# Substitutions at a nanobody interface with ribosomal protein uL13

The surface covered by this nanobody lay mostly near the C-terminus of large ribosomal subunit protein uL13 from the Terrabacteria group. It comprised a loop bearing proline, aspartate and histidine, a short alanine-containing helix, a stretch of methionine and prolines, and neighbouring valine-rich strands. All structures and binding effects described here were computed, and none was measured experimentally.

Target sequence: MKTYVAKPREITREWFVVDAAGKPIGRVATRVAAILRGKHKPIFTPNIDTGDHVIIVNAEKVVLTGNKAEEPIYRHSGYPGGLKTTTRGRILETQPAKLMERAVRGMLPHNKLGAQMIQKLKVYAGPDHPHAAQMPKPLEIEA

Starting nanobody: DVQLVESGGGLVQPGGSLRLSCAASESSFYYWMTAWYRQGPGEQRELVAVIYRSGKVKYADSVKGRFTISRDNAKNMVYLLMSNLRPEDTAVYYCNRVFLGPWGQGTQVTVSS

A model of the two together, with the target as the first chain:
């Protein structure tokens, strides 16, 4: 029988699923990052990963609010002042899961603990994911 | 209200067959992955079968070769054909879109001699 005094290894992790369709990317990322960090749990401790697993589906349908879709992103092979650069909107069209994952990663600690937290995130462009056996709970995002 | 409704359960003898149905009131199933789950007496709910948007299917090891999940997009229905039923298949069966909604009432399947 394990004692209750020291239980980092006994942290119970749940699975959540988020439908990103029609939601602002920042709202999704903020909520998901909080769950990955475990901030929703009464046992939250800043130096221990108490977080849960999160699945994001429909990342291809996430909304870029304000001017984010039009903001330039300089490609390494481009040259300044001479050619068009890519945008977040174009990255959303081609690599939506990567764009969403990057948004979440930017809201996690940039250290070993944050690297552990991001491993609990699974992002999918469309509505399908391979985690049905985990019976993930729906996580609502306020628009 | 948008809900998934399970039906087709009943009492059947070992070795028998049943076809369960999952109806959606509003949305077409061809856009979403759908799964069947079951919960036996005193047990946790477990995955039985999944049908992906593409039509690809997967099964739990305990039912592989005996159960078939399928979809009829014209009728907006997902089915679970259960064959060669055993007493251990006795459970309440639920369908769900994997990332949506509360659980329905389910449909009881009872396999006994």
């Amino acid at each position: 029988m394990k004692t209750y005094v020291a239980k980092p290894r006994e942290i119970t992790r749940e699975w959540f699923v988020v439908d990103a369709a029609g939601k602002p990317i920042g709202r999704v990322a903020t909520r998901v990052a909080a769950i990955l960090r475990g901030k929703h749990k009464p046992i939250f401790t800043p130096n221990i990963d108490t977080g849960d697993h999160v699945i994001i589906v429909n990342a291809e349908k996430v909304v870029l609010t304000g001017n984010k879709a039009e903001e330039p992103i300089y490609r390494h092979s481009g040259y300044p002042g001479g050619l068009k650069t890519t945008t977040r909107g174009r990255i959303l069209e081609t690599q939506p899961a990567k764009l969403m994952e990057r948004a979440v990663r930017g809201m996690l600690p940039h250290n070993k603990l944050g690297a552990q937290m991001i491993q609990k995130l699974k992002v999918y462009a469309g509505p399908d994911h391979p985690h049905a056996a985990q019976m993930p709970k729906p996580l609502e995002i306020e628009a | 209200d948008v809900q998934l409704v399970e039906s087709g359960g009943g009492l059947v003898q070992p070795g028998g067959s049943l076809r369960l149905s999952c109806a959606a009131s509003e949305s077409s199933f061809y856009y979403w992955m759908t799964a069947w789950y079951r919960q036996g007496p005193g047990e946790q709910r477990e995955l039985v079968a999944v049908i992906y948007r593409s039509g690809k299917v997967k099964y739990a090891d305990s039912v592989k070769g005996r159960f078939t999940i399928s979809r009829d997009n014209a009728k907006n229905m997902v089915y679970l054909l259960m064959s060669n039923l055993r007493p251990e298949d006795t459970a309440v069966y639920y369908c769900n879109r994997v990332f949506l909604g509360p659980w329905g009432q389910g449909t009881q399947v009872t396999v006994s001699s």

Residues were numbered sequentially along each chain, without an antibody numbering scheme. At the start, binder Trp32 and Met33 in CDR1, Tyr52 and Arg53 in CDR2, and Val98 in CDR3 gathered around the target's Pro127–His129 loop. Binder Phe99 lay against target Val17, Asp19 and Val57, while the framework covered target Ala132, Ala133 and Met135. Each mutant was made from, and compared with, the best design up to that point, termed the reference.

## 1. Y52I/G101R

The Y52I/G101R mutant was predicted to bind less strongly than the reference. Binder Tyr52 had rested on target Asp128, and Gly101 in CDR3 had grazed target Pro138. The mutant could not be placed reliably, so the contacts did not reveal whether the lost ring or the added bulk and charge mattered more.

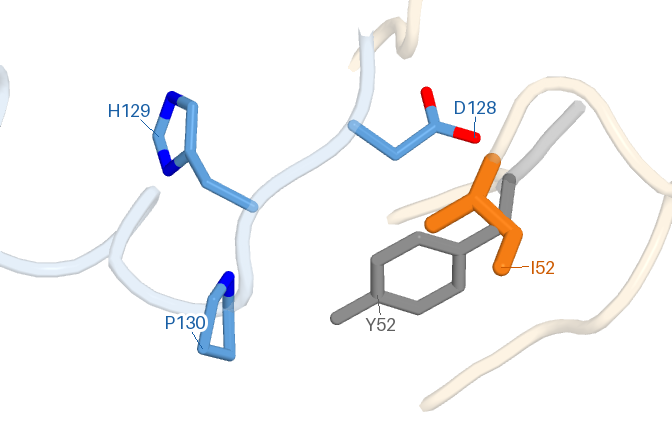
Y52I beside target Asp128, His129 and Pro130, with the old side chain gray, the new one orange and target residues blue. Here and below, any dashes link polar atoms that lie close in one sampled model; some don't hold up in repeat predictions, and the text doesn't count them.

## 2. Y31N/Y52S/L100N

Relative to the reference, Y31N/Y52S/L100N was expected to bind far worse. In the binder, Tyr31 had lacked a steady contact, Tyr52 had met target Asp128, and Leu100 had brushed target Pro138. Exchanging large side chains for small polar ones may have removed useful packing surface, although no dependable structure emerged.

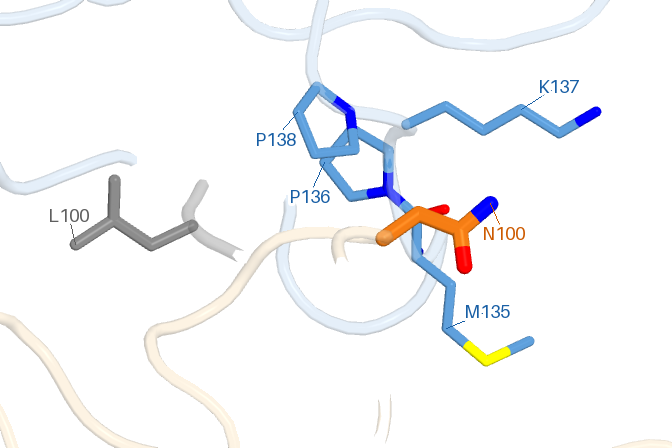
L100N, overlaid on the reference pose, near target Met135 to Pro138.

## 3. M33R/V98M

M33R/V98M made the computed interaction much weaker and left the binding orientation uncertain. Binder Met33 and Val98 had both contacted target His129, with Met33 also against Asp128. Arginine can pair with aspartate, but a bulky charged group and a longer neighbour may have fitted poorly around the histidine.

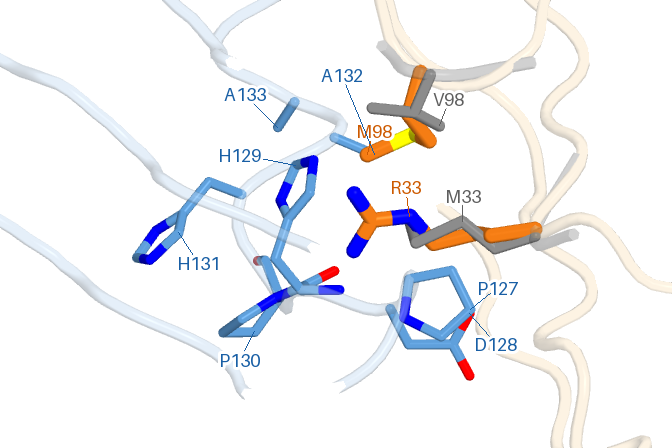
M33R/V98M, overlaid on the reference pose, with target Pro127 to Ala133.

## 4. Y52G/G101E

Per the model, Y52G/G101E probably boosted affinity. Binder Gly52 only skimmed target Asp128 where tyrosine had packed, and Glu101 lost glycine's marginal contact with target Pro138. The nanobody shifted, however: its Tyr31 gained a hydrogen bond to target Asn58 and packing against Pro127, and its Trp32 reached target Asp19, while its Phe99 left Asp19 and Val57. The benefit may therefore have come indirectly, through closer engagement of CDR1. This mutant became the reference.

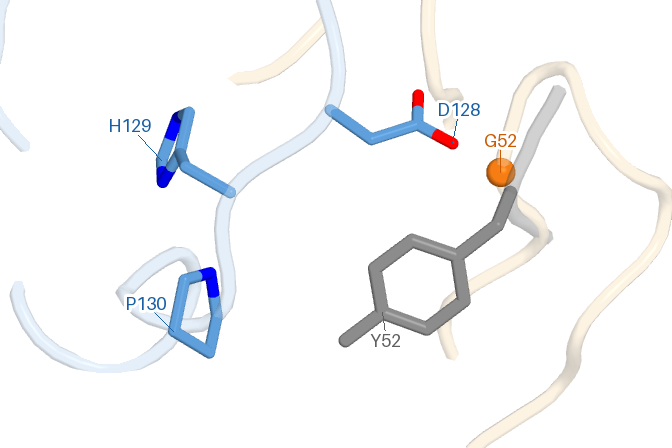
Y52G beside target Asp128, His129 and Pro130.

## 5. M33E/R53H/S54K

M33E/R53H/S54K was expected to weaken binding greatly. Binder Met33 had lain against target Asp128 and His129. Binder Arg53 had covered target Pro127 and bonded through its backbone to Asp128, which binder Ser54 only grazed. No reliable complex resulted, but repulsion between the new glutamate and that aspartate was a plausible contributor.

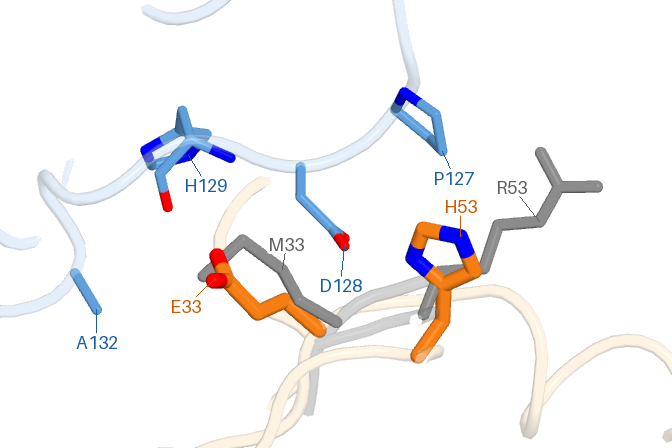
M33E/R53H with target Pro127, Asp128, His129 and Ala132.

## 6. Y31D/V98M/F99R

Following Y31D/V98M/F99R, the modelled complex was far less stable, and its geometry was unresolved. In the reference, binder Tyr31 hydrogen-bonded to target Asn58 and Lys61, Val98 met target Ala132 and Pro136, and Phe99 met target Met135 and Pro136. Replacing both aromatic rings with charged groups probably suited the nonpolar parts of this surface poorly.

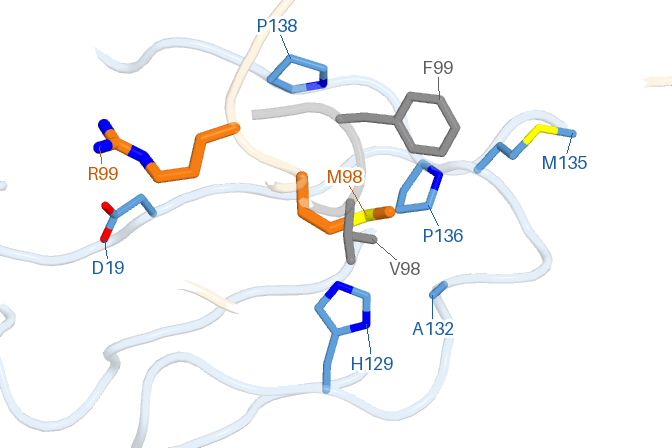
V98M/F99R among target His129, Ala132, Met135 and Pro136.

## 7. Y31P/G52W/V98I

When assessed for binding, Y31P/G52W/V98I was predicted to hold the target less strongly than the reference. In a shifted pose, binder Trp52 lay on target Asp128 and bonded to the His129 backbone, while Ile98 met target Val57 and His129 in place of Ala132 and Pro136. Binder Pro31 kept none of tyrosine's contacts, Trp32 lost target Asp19, and Phe99 traded target Met135 and Pro136 for Asp19. The losses apparently outweighed the gains.

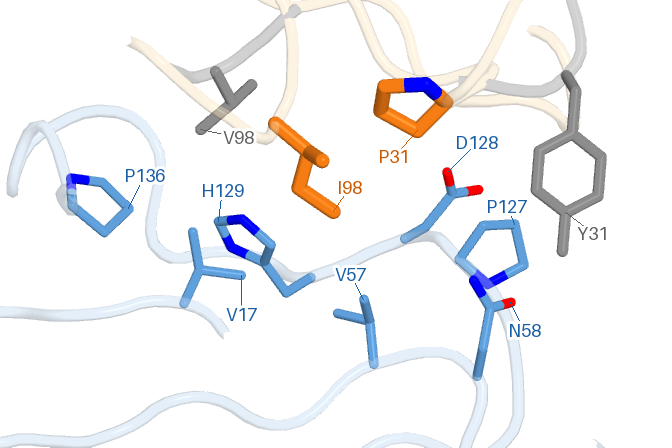
Y31P/V98I with target Val57, Asn58, Pro127, His129 and Pro136.

## 8. G52R/S54T

Relative to the reference, G52R/S54T probably bound far worse, according to the prediction. Binder Gly52 and Ser54 had both made only glancing contact with target Asp128. Adding a positive charge near that aspartate was evidently insufficient, and without a trustworthy pose the decline remained unexplained.

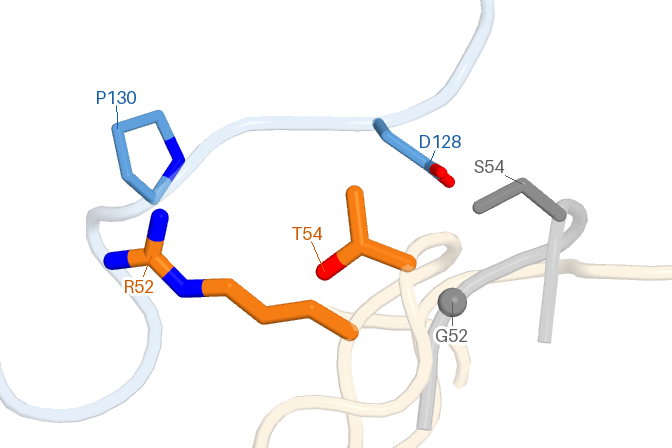
G52R/S54T near target Asp128 and Pro130.

## 9. Y31I/G52T

Y31I/G52T made the predicted interaction much weaker, with no settled placement. Isoleucine lacked the hydroxyl with which binder Tyr31 could engage target Asn58 and Lys61. Threonine put a branched side chain where binder Gly52 had skimmed target Asp128, possibly restricting CDR2. Either change could have contributed.

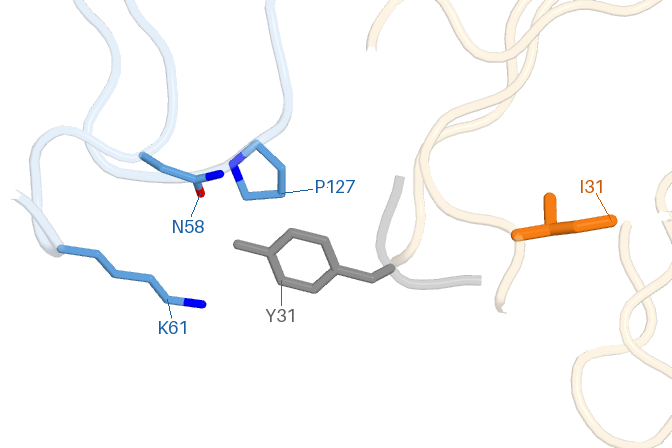
Y31I, overlaid on the reference pose, with target Asn58, Lys61 and Pro127.

## 10. M33Y/V98I

Per the model, M33Y/V98I probably lowered affinity sharply. Binder Met33 had fitted against target Asp128 and His129, and Val98 against target Ala132 and Pro136. The new contacts could not be established, but a rigid ring in place of flexible methionine, together with a larger branched residue, may have crowded the interface.

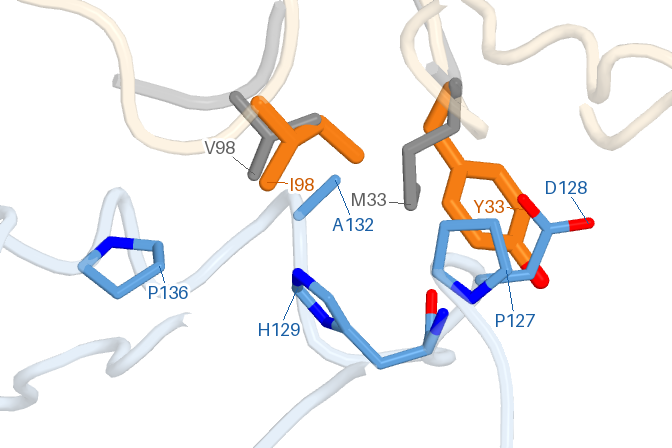
M33Y/V98I, overlaid on the reference pose, with target Asp128, His129, Ala132 and Pro136.

## 11. G52Y/R53S/V98Q

G52Y/R53S/V98Q was expected to improve binding. The restored binder Tyr52 again rested on target Asp128. Binder Ser53 gave up arginine's packing on target Pro127, but kept the backbone hydrogen bond to Asp128 and also bonded to it through its side chain. Binder Gln98 left target Ala132 and Pro136 to lie against Val17 and hydrogen-bond to His129 and the Pro127 backbone.

Elsewhere, binder Phe99 moved from target Met135 to Val17, Val18 and Asp19, while Trp32 lost target Asp19 and Pro127. Neutral polar side chains matched to the loop's polar groups plausibly explained the gain, though no substitution was isolated. All three were carried forward.

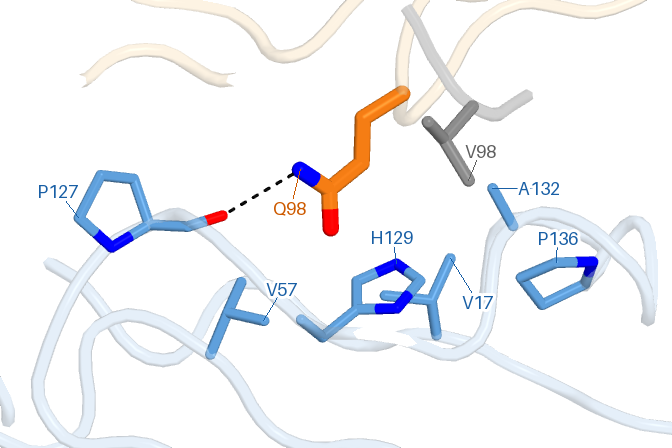
V98Q among target Val17, Pro127, His129, Ala132 and Pro136.

## 12. Y52L/S53M

Following Y52L/S53M, the modelled complex was about equally stable. Binder Leu52 preserved the packing on target Asp128. Binder Met53 kept the backbone bond to that aspartate and exchanged serine's side-chain bond for contact with target Pro127. Binder Val50 reached target Ala132 and the Ser54 backbone bonded to target Asp128, whereas Met33 lost that aspartate and Gln98 lost its bond to target Pro127. These changes seemed to cancel, and the reference was retained.

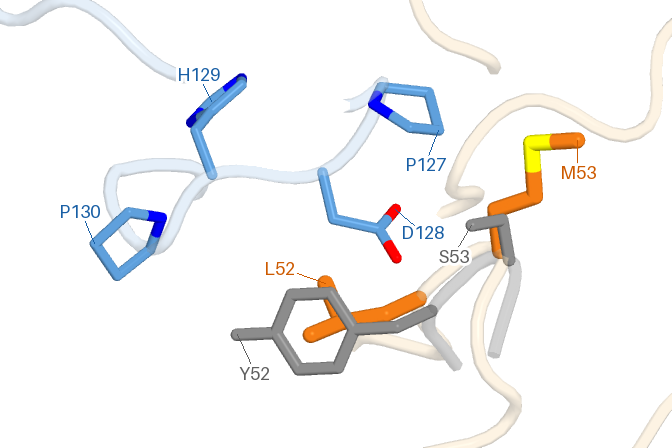
Y52L/S53M along target Pro127 to Pro130.

## 13. Y31M/Y52D/F99P

The Y31M/Y52D/F99P mutant was computed to bind less strongly than the reference. Binder Met31 lost the hydrogen bond to target Asn58, and Asp52 brought a like charge close to target Asp128. Binder Pro99 touched target Val17 and Pro138 but relinquished Val18, Asp19 and Val57. Each change offered a possible penalty, which new packing of binder Leu100 on target Met135 and Pro136 apparently did not offset.

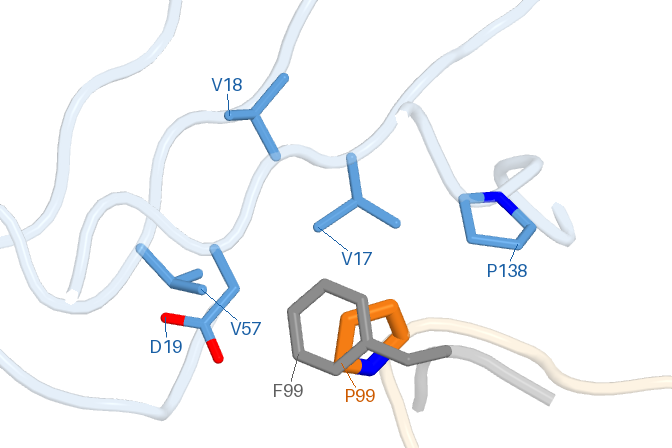
F99P with target Val17, Val18, Asp19, Val57 and Pro138.

## 14. S53R/S54W

Relative to the reference, S53R/S54W was predicted to bind far worse, and no credible pose was obtained. It removed the binder Ser53 hydroxyl that bonded to target Asp128 and greatly enlarged Ser54, which had only grazed it. Earlier references had accommodated Arg53, suggesting that the tryptophan, or the combined bulk in this setting, was the difficulty.

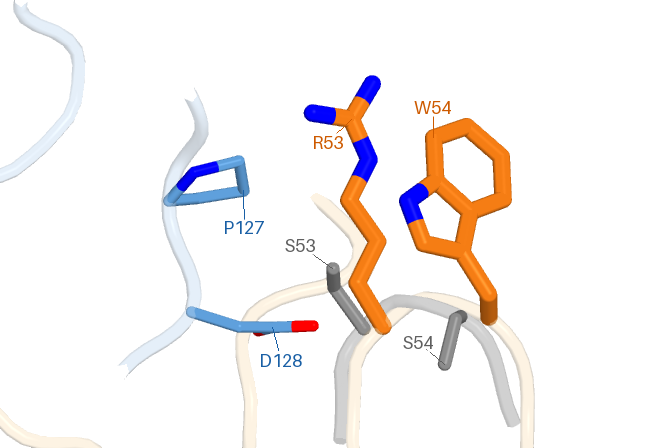
S53R/S54W beside target Pro127 and Asp128.

## 15. M33Q/Q98M/F99A

M33Q/Q98M/F99A made the modelled interaction weaker. Binder Gln33 lost target Asp128 but stayed against His129 and bonded to its backbone. Binder Met98 contacted target Val17 and Val57 without glutamine's hydrogen bonds, and Ala99 left the target strands for Pro136. Binder Glu101 also lost the contact it had by then made with target Pro138. Reduced polar pairing and aromatic coverage by CDR3 were likely contributors.

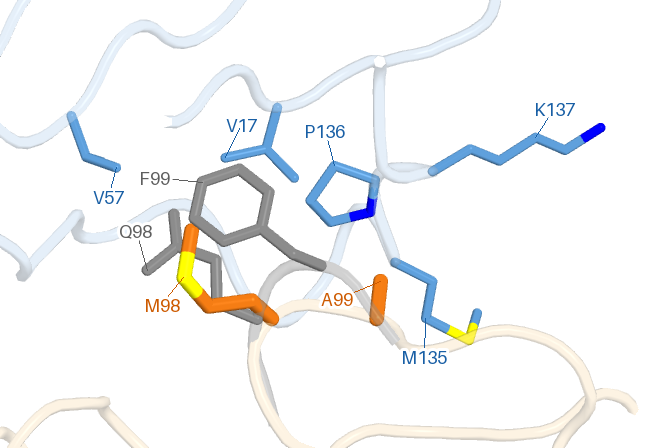
Q98M/F99A, with the reference overlaid on the new pose, near target Val17, Val57, Met135 and Pro136.

## 16. M33N/T34L/G55R

Per the model, M33N/T34L/G55R probably reduced affinity greatly. Of the binder residues replaced, only Met33 had steadily touched the target, at Asp128 and His129. Shorter, polar asparagine may have failed to reproduce that packing. With the pose undetermined, indirect effects of the other substitutions on CDR1 or CDR2 shape were also possible.

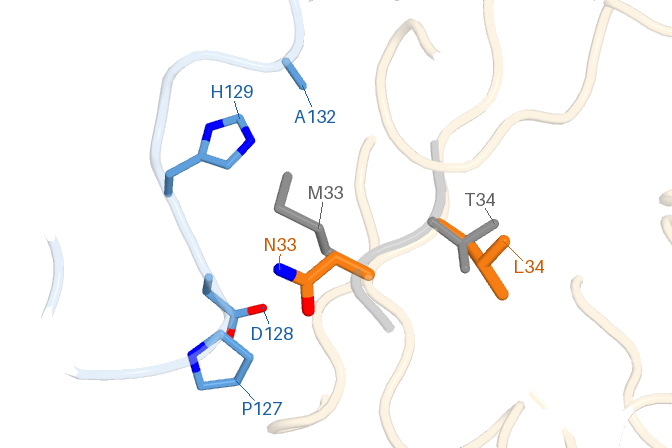
M33N/T34L, overlaid on the reference pose, with target Pro127, Asp128, His129 and Ala132.

## 17. Y52D/S53N/Q98A

Y52D/S53N/Q98A was expected to weaken binding severely. Binder Tyr52 and Ser53 had both engaged target Asp128, which an incoming aspartate might repel. Alanine also lacked the amide through which binder Gln98 had bonded to the target's Pro127–His129 loop. No well-defined complex was available to separate these effects.

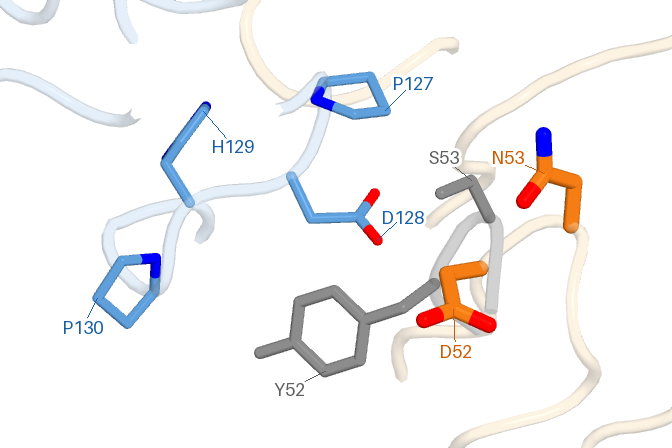
Y52D/S53N, overlaid on the reference pose, along target Pro127 to Pro130.

## 18. Y30F/S54R

Following Y30F/S54R, the complex was predicted to be more stable. Binder position 30 in CDR1 made no steady contact before or after, and Arg54, like serine, scarcely touched target Asp128. The contact changes lay elsewhere: binder Trp32 settled against target Asp19, Val57 and Pro127, while Gln98 lost its bond to the target Pro127 backbone. A subtle adjustment of CDR1 may have helped, but the substituted residues' own contacts did not explain the gain. Both substitutions were kept.

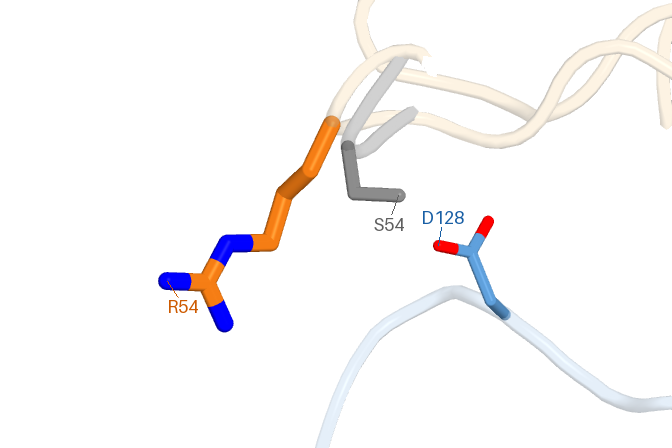
S54R beside target Asp128.

## The resulting design

The best design overall carried Y30F/R53S/S54R/V98Q/G101E, with Tyr52 removed and later restored. It was predicted to bind far better than the starting nanobody, and its interface was modelled with confidence.

Final sequence: DVQLVESGGGLVQPGGSLRLSCAASESSFFYWMTAWYRQGPGEQRELVAVIYSRGKVKYADSVKGRFTISRDNAKNMVYLLMSNLRPEDTAVYYCNRQFLEPWGQGTQVTVSS

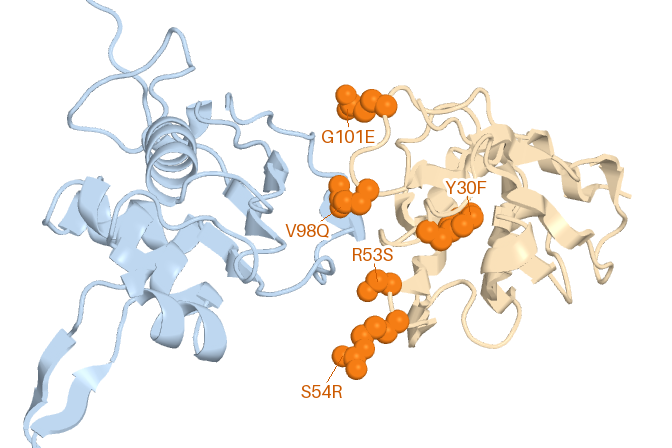
The whole final complex, with the target pale blue, the binder pale orange and side chains differing from the start as orange spheres.

## What the predictions favored

The predictions favored close packing and neutral hydrogen-bonding groups around the target's Pro127–His129 loop. Binder Met33 supplied a flexible nonpolar side chain, Ser53 a hydroxyl for target Asp128, and Gln98 an amide for target His129. Binder Tyr52 packed against the aspartate, although that position was adaptable: glycine appeared in an improved mutant, and leucine paired with Met53 was about equivalent to tyrosine with Ser53.

Aromatic binder residues carried the adjoining surface, with Tyr31 bonding to target Asn58 and Lys61, and Trp32 and Phe99 covering the strands around target Asp19 and Val57. Framework Tyr37, Arg45, Leu47 and Trp103, which were never varied, covered target Ala132, Ala133 and Met135. Binder Phe30, Arg54 and Glu101 accompanied predicted gains from the periphery, without an established individual role.

Every mutant that replaced binder Tyr31, Met33 or Phe99 was predicted to bind worse, although each carried other substitutions too. With the same caveat, the predictions favored avoiding acidic residues at binder positions 33 and 52 near target Asp128, adjacent very bulky residues at 53 and 54, and nonpolar replacements for Gln98.